Student: The target is a response regulator of citrate/malate metabolism from Piscirickettsia: MKTIIFIESDKDDAKVFQEVFNQSKTIDCKLLIEDNAEEVFQLLSNGVIEVDLLVLDMSQRKINPHCLLKKIKDDLKEDCPYILVMGESIAELSVESAYREGADCYLIKPEITSRYQEIIYHLENYLVEKKQIPAELNLIDQHKNIA

The starting nanobody, numbered sequentially along its chain, is: QVQLQESGGGLVQAGGSLRLSCAASERTDGIDFMGWFRQGPGKEREFAAAIKTDDDFTYYADSVKGRFTISRDNDKNTVYLQMNSLKPDDTAVYYCAASEIVYLSLLRNPSEYDYWGQGTQVTVSS

A model of the two together, with the target as the first chain:
């Protein structure tokens, strides 16, 4: 069974994601939800949980970029989950910062249900078949290709 | 908008068993966790057991582990608490609780749950 953890401090946004996830999932996949990224780091580092994909909403919280995602990458190395960040800004500096912090994917947080359905579809394809998130959705890939 | 109704409470001798049921008024496919809390005389409401609805993984308070079993009926939106080897200290009002979102680290905290039943009394006599 594949496991996704969603780190979201706004419960209304977590509810939207969970609802779309439950309605859209086509594989046997577990969704864990947490409001505190430091708690997730402790759970992963101690081996209490294993996850295949980490989704972090950075749109509504301050993240210490030098402490958390980098710590996860450094500590877990090849066992590190795929790290996807949802942000608010398409600015090159925001995308670059997420990449330097350890994100594998950066996309704009969806405003509508059909966009969440599309993202979840691509997450499942990554989990099952290792199909990369399409470059038109992943701003890190767009940044690399343009720059 | 989810309404929860407990049943199965009552009076039982120490060492006995009871099975509590919690029926949800609507489908629970938007619910992340369902569980049981209890409030003994003069005590605060405390966690007893919870079940995660997507994989049926179960969580227990240390005080009930090995004696209580939580389970779910997928077809009827019902959660059960099988209580075995009951002790007088298990005397409490048992509340069913549910929430659409439960942060995993806070699953034992009553404030994390949005929907509550009216409670059912369990009394364990010596």
């Amino acid at each position: 069974m594949k496991t996704i953890i969603f780190i979201e401090s706004d419960k209304d946004d977590a509810k939207v994601f969970q609802e779309v996830f439950n309605q859209s999932k086509t594989i046997d996949c577990k969704l864990l939800i947490e409001d505190n990224a430091e708690e997730v780091f402790q759970l992963l580092s101690n081996g209490v949980i294993e996850v295949d994909l980490l989704v972090l909403d950075m749109s509504q919280r301050k993240i210490n970029p030098h402490c958390l995602l980098k710590k996860i990458k450094d500590d877990l190395k090849e066992d590190c989950p795929y790290i996807l960040v949802m942000g608010e800004s398409i600015a090159e500096l925001s995308v670059e910062s997420a990449y330097r912090e350890g994100a594998d994917c950066y996309l704009i947080k969806p405003e509508i249900t059909s966009r969440y359905q599309e993202i979840i579809y691509h997450l499942e394809n990554y989990l099952v078949e290792k199909k990369q998130i399409p470059a038109e959705l992943n701003l890190i890939d767009q940044h690399k290709n343009i720059a | 908008q989810v309404q929860l109704q407990e049943s199965g409470g009552g009076l039982v001798q120490a060492g006995g068993s009871l099975r509590l049921s919690c029926a949800a008024s609507e489908r629970t496919d938007g619910i992340d966790f369902m569980g049981w809390f209890r409030q003994g005389p003069g005590k605060e409401r405390e966690f007893a057991a919870a079940i995660k609805t997507d994989d049926d993984f179960t969580y227990y308070a240390d005080s009930v582990k090995g004696r209580f079993t939580i389970s779910r009926d997928n077809d009827k939106n019902t959660v059960y608490l099988q209580m075995n080897s009951l002790k007088p200290d298990d005397t409490a009002v048992y509340y069913c609780a549910a929430s659409e979102i439960v942060y995993l680290s806070l699953l034992r905290n009553p404030s994390e749950y949005d929907y509550w039943g009216q409670g059912t009394q369990v009394t364990v006599s010596s």

Tutor: All structures and binding effects here are computed predictions, not experimental measurements.

Student: What does the first round, Asp29Asn+Ser105Lys+Glu112Lys, do for the nanobody?

Tutor: It is predicted to impair binding greatly, leaving no reliable pose. In CDR3, Ser105 hydrogen-bonds to target Glu34, and Glu112 forms a salt bridge with target Lys11. Lysine at 112 may repel that partner, but the mutations' effects cannot be separated.

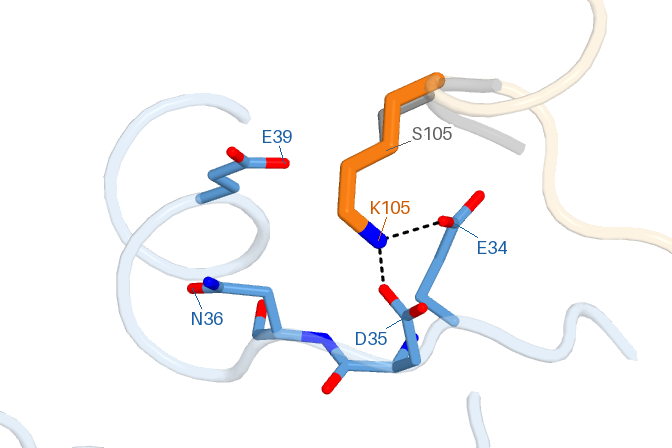
Ser105Lys near target Glu34 and Glu39, with the old side chain gray, the new one orange and target residues blue. The close-ups each come from a single predicted structure, whose polar contacts are dashed; a bond that most other predictions lack is treated as absent in the text.

Student: And Ile101Thr+Leu104Arg+Ser105Arg?

Tutor: Predicted binding is again severely impaired, and the placement is uncertain. Ile101 rests against target Lys11, Ala14, Lys15, Gln18 and Ile33, while Leu104 makes a backbone hydrogen bond with Ile33. Polar threonine and bulky arginines may disturb this close fit.

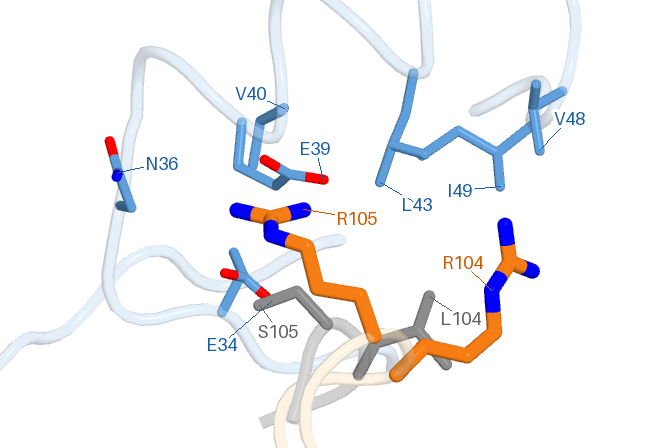
Leu104Arg+Ser105Arg, overlaid on the earlier pose, near target Glu34, Glu39 and Leu43.

Student: What about Asp29Phe+Ile101Asp+Leu104Phe?

Tutor: That is predicted to impair binding, with no dependable pose to inspect. Asp29 in CDR1 only grazes target Asn22. Putting a charge at 101, against target Ala14 and Ile33, could be costly, though this round does not isolate it.

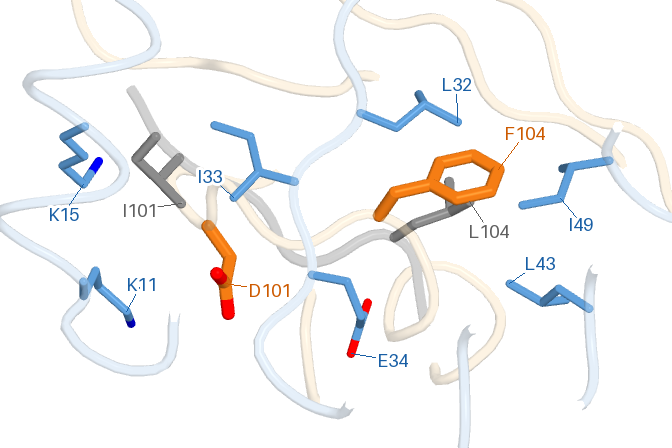
Leu104Phe+Ile101Asp near target Lys11, Lys15, Leu32 and Ile33.

Student: How does Ile101Leu+Leu104Ser fare?

Tutor: The pair is predicted to impair binding. Leu101 still touches target Lys11, Ala14 and Lys15 but loses Gln18 and Ile33. Ser104 keeps the backbone bond to target Ile33 but drops the one to Glu34. Elsewhere, binder Lys52 loses its hydrogen bond to target Leu31, suggesting a looser fit. The starting design remains the template, our best so far.

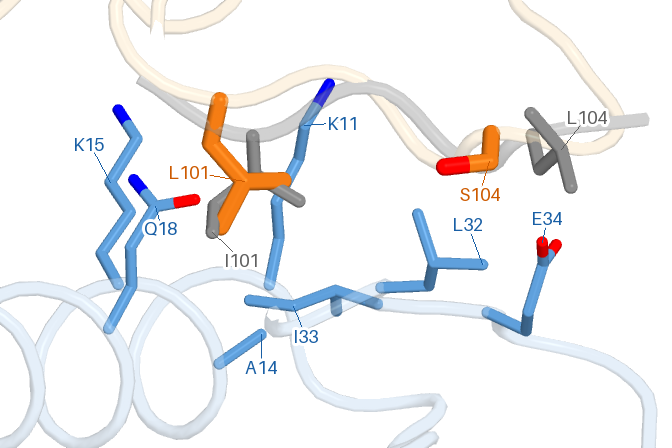
Ile101Leu+Leu104Ser near target Ala14, Gln18, Ile33 and Glu34.

Student: What comes of Asp54Ser+Glu100Asp+Ile101Val?

Tutor: These are predicted to improve binding and become the template. Asp100 keeps the salt bridge to target Lys15 without sitting close to the negative Glu19, which may relieve repulsion. Val101, branched near its backbone like isoleucine, retains target Ile33 and gives up Gln18, which binder Asp32 now touches. Ser54 in CDR2 loses the hydrogen bond to target Leu31 and hardly reaches Lys30. The credit belongs to the set.

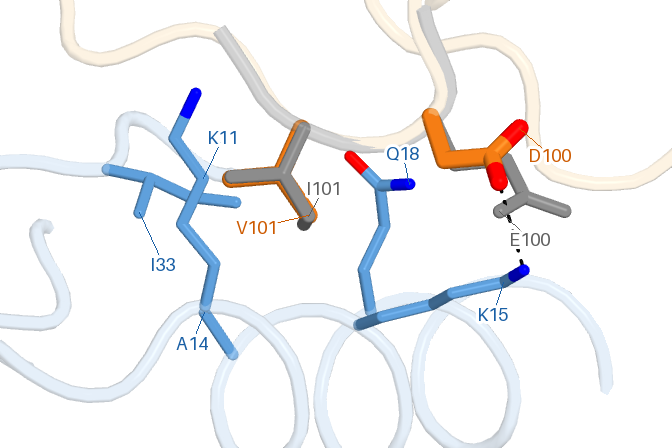
Ile101Val+Glu100Asp near target Ala14, Lys15, Gln18 and Ile33.

Student: On that template, what about Asp32Tyr+Asp55Asn+Leu104Phe?

Tutor: The prediction is a large impairment of binding, without a settled pose. Asparagine at 55 removes the charge that pairs with target Lys30, and tyrosine at 32 might crowd target Gln18. Position 104's share cannot be told from this combination.

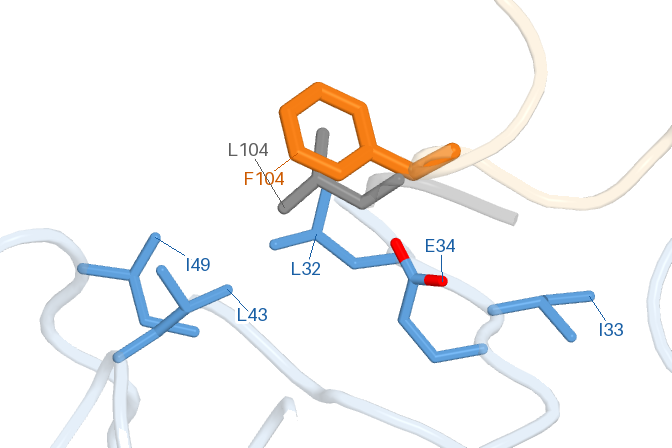
Leu104Phe near target Leu32, Ile33, Leu43 and Ile49.

Student: And Asp32Tyr+Asp100Thr+Tyr103Asn?

Tutor: Binding is predicted to be heavily impaired, and no trustworthy arrangement emerges. Threonine cannot form Asp100's salt bridge. Tyr103 lies against target Lys11, Ile33, Glu34 and Asp35 and hydrogen-bonds to the backbone of Glu8 and Ser9. Asparagine is probably too short to do both.

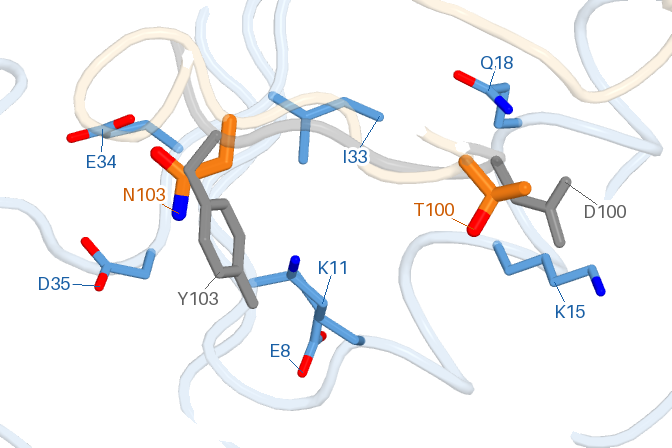
Tyr103Asn+Asp100Thr, overlaid on the earlier pose, near target Glu8, Lys11, Lys15 and Ile33.

Student: What happens with Lys52Leu+Asn109Lys?

Tutor: This is predicted to improve binding, so both mutations join the template. Lys52 touches target Leu32 and hydrogen-bonds to Leu31's backbone; Leu52 instead leans on target Lys30, as binder Phe57 now does too. Lysine's long carbon stem can suit such nonpolar neighbors. Yet binder Asp55 loses its salt bridge to Lys30 and nears the negative target Asp28, and position 109 has no lasting contact either way. The contacts only partly explain the gain.

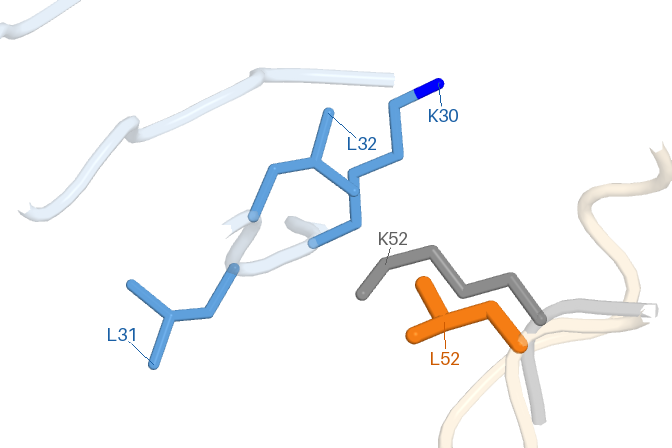
Lys52Leu near target Lys30, Leu31 and Leu32.

Student: How about Asp32Leu+Tyr59Trp+Tyr103Ile?

Tutor: They are predicted to impair binding badly, leaving the pose unresolved. Leucine's side chain cannot supply the hydrogen bond Asp32 now makes to target Gln18, and isoleucine lacks Tyr103's ring and hydroxyl. Tyr59 only brushes target Leu32, so its part is unclear.

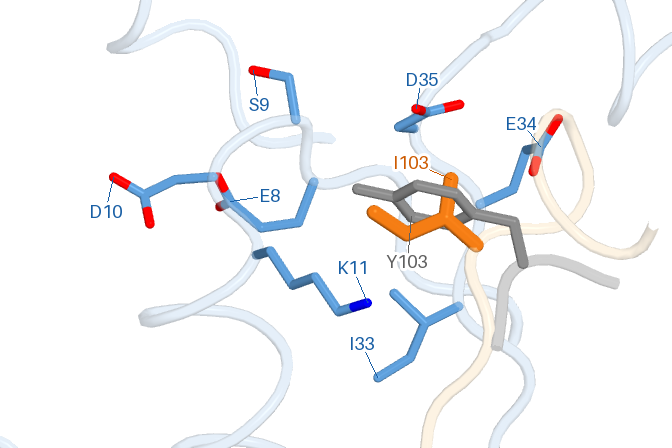
Tyr103Ile near target Glu8, Ser9, Lys11 and Ile33.

Student: What does Gly30Lys do alone?

Tutor: It is predicted to impair binding sharply, with no reliable pose. Binder Gly30 makes only slight contact with target Lys15 and Gln18, so lost contacts explain little. Perhaps CDR1 needs glycine's flexibility, or has no room for a side chain there.

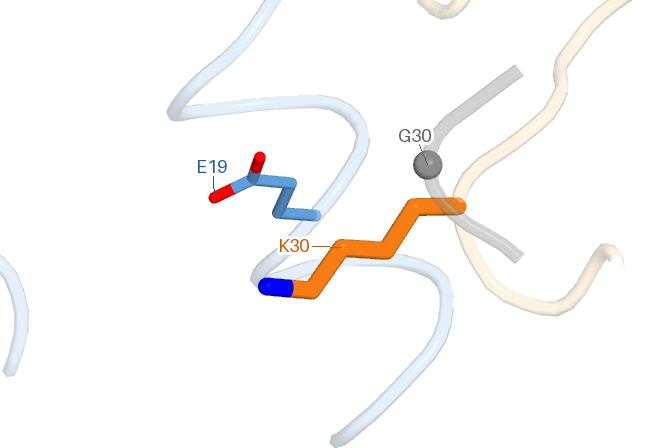
Gly30Lys near target Glu19.

Student: And Asp100Trp?

Tutor: A large impairment of binding is predicted. Tryptophan still touches target Lys15 and keeps the backbone hydrogen bond to Gln18, but the salt bridge is gone. Binder Asp55 no longer sits near target Asp28, which fails to compensate. This suggests that charge at 100 matters more than bulk.

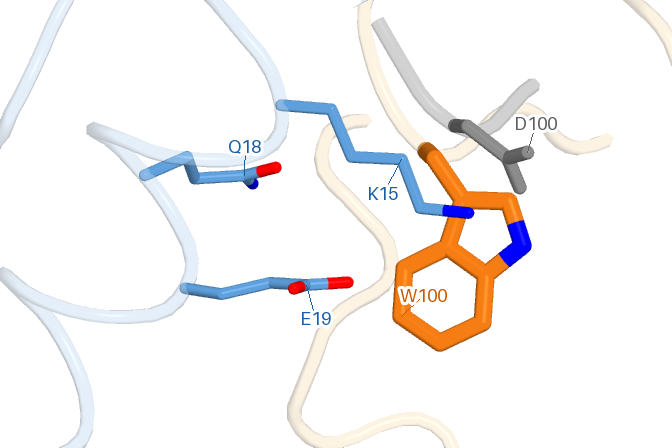
Asp100Trp near target Lys15, Gln18 and Glu19.

Student: What about Leu52Ala+Glu112Leu?

Tutor: Together they are predicted to impair binding greatly, and the nanobody shifts. Binder Ala52 and Phe57 lose contact with target Lys30, as does binder Asp32 with target Gln18. Leu112 trades the salt bridge to target Lys11 for a backbone hydrogen bond. New links, including a salt bridge from binder Arg108 to target Glu39, apparently do not cover the losses.

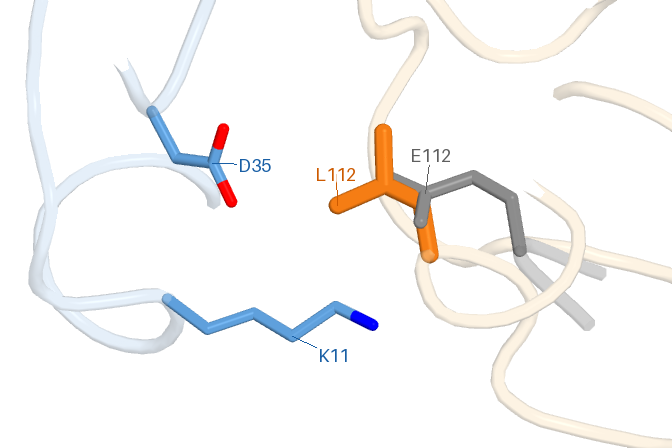
Glu112Leu near target Lys11 and Asp35.

Student: How does Phe33Met+Tyr59Val+Tyr103Phe turn out?

Tutor: Predicted binding is strongly impaired, and the placement is doubtful. Binder Phe33 and Tyr59 merely skim target Leu32, though they may support the loops. Phenylalanine at 103 keeps the ring but lacks the hydroxyl that reaches the target backbone, a plausible but unisolated cause.

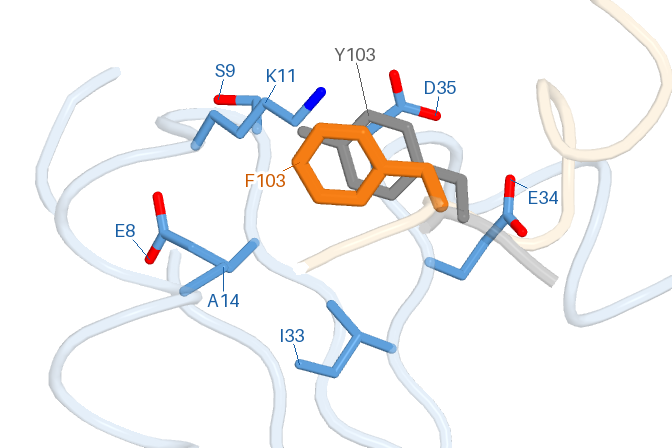
Tyr103Phe near target Glu8, Ser9, Lys11 and Ile33.

Student: And Gly30Thr+Tyr59Phe+Asp100Tyr?

Tutor: This combination is predicted to impair binding severely and yields no credible pose. It replaces the binder's glycine and removes the acid facing target Lys15, both at positions already sensitive to single mutations. Either could contribute, as could the change at 59.

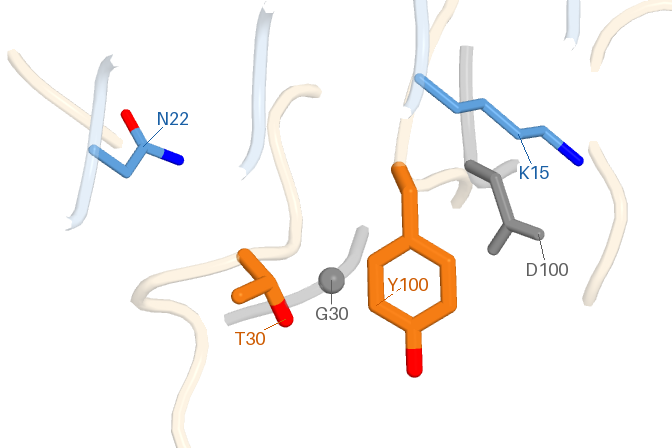
Asp100Tyr+Gly30Thr near target Lys15 and Asn22.

Student: What does Leu104Phe do by itself?

Tutor: It is predicted to improve binding and is kept. In the template, Leu104 touches target Leu43. Phenylalanine instead meets target Leu32 and Ile49 while preserving the backbone bond to Ile33. The ring's fit on this hydrophobic patch seems to outweigh losing the backbone bonds from 104 to target Glu34 and from Asp100 to target Gln18. Its earlier appearances probably suffered from the accompanying mutations, although the template also differed.

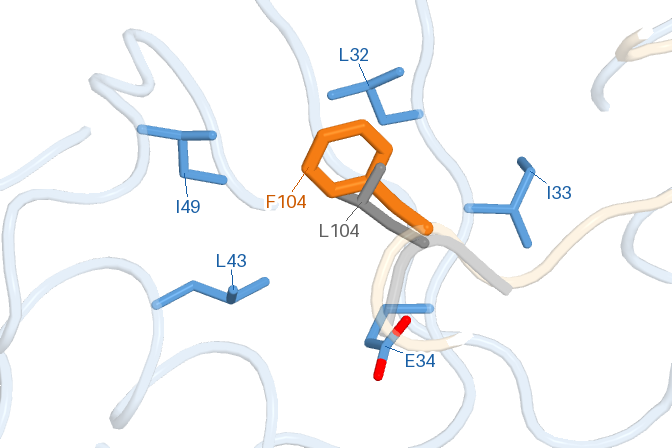
Leu104Phe near target Leu32, Ile33, Leu43 and Ile49.

Student: Which design is best overall?

Tutor: This one, carrying Lys52Leu+Asp54Ser+Glu100Asp+Ile101Val+Leu104Phe+Asn109Lys. It has a confidently modelled interface and is predicted to bind far better than the start: QVQLQESGGGLVQAGGSLRLSCAASERTDGIDFMGWFRQGPGKEREFAAAILTSDDFTYYADSVKGRFTISRDNDKNTVYLQMNSLKPDDTAVYYCAASDVVYFSLLRKPSEYDYWGQGTQVTVSS

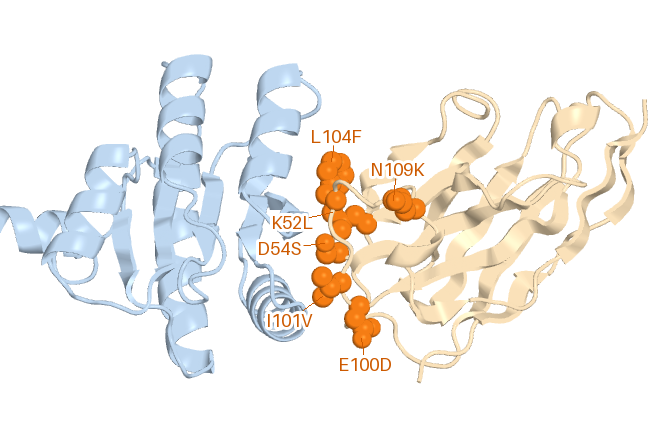
The final complex, with the target pale blue, the nanobody pale orange and side chains that differ from the start as orange spheres.

Student: So what does this target want from a binder?

Tutor: The predictions favor an interface centered on CDR3. They favor acids at 100 and 112, facing target Lys15 and Lys11, and a compact, branched hydrophobic residue at 101, against target Ala14 and Ile33. Tyrosine at 103 supplies both packing and hydrogen bonds to the target backbone. Phenylalanine at 104 covers target Leu32 and Ile49, and small, polar Ser105 bonds to target Glu34.

Around that core, binder Asp32 hydrogen-bonds to target Gln18. The binder's Leu52, Asp55, Phe57 and Tyr59 gather around target Lys30, with Asp55 now also forming a salt bridge to target Lys25.

The predictions argue most directly against tryptophan in place of the acid at 100 and lysine in place of the binder's Gly30. They also discourage polar residues at 101, long positive ones at 105, and replacing Asp32, Tyr103 or Glu112, but those warnings rest on combined mutations and are less certain.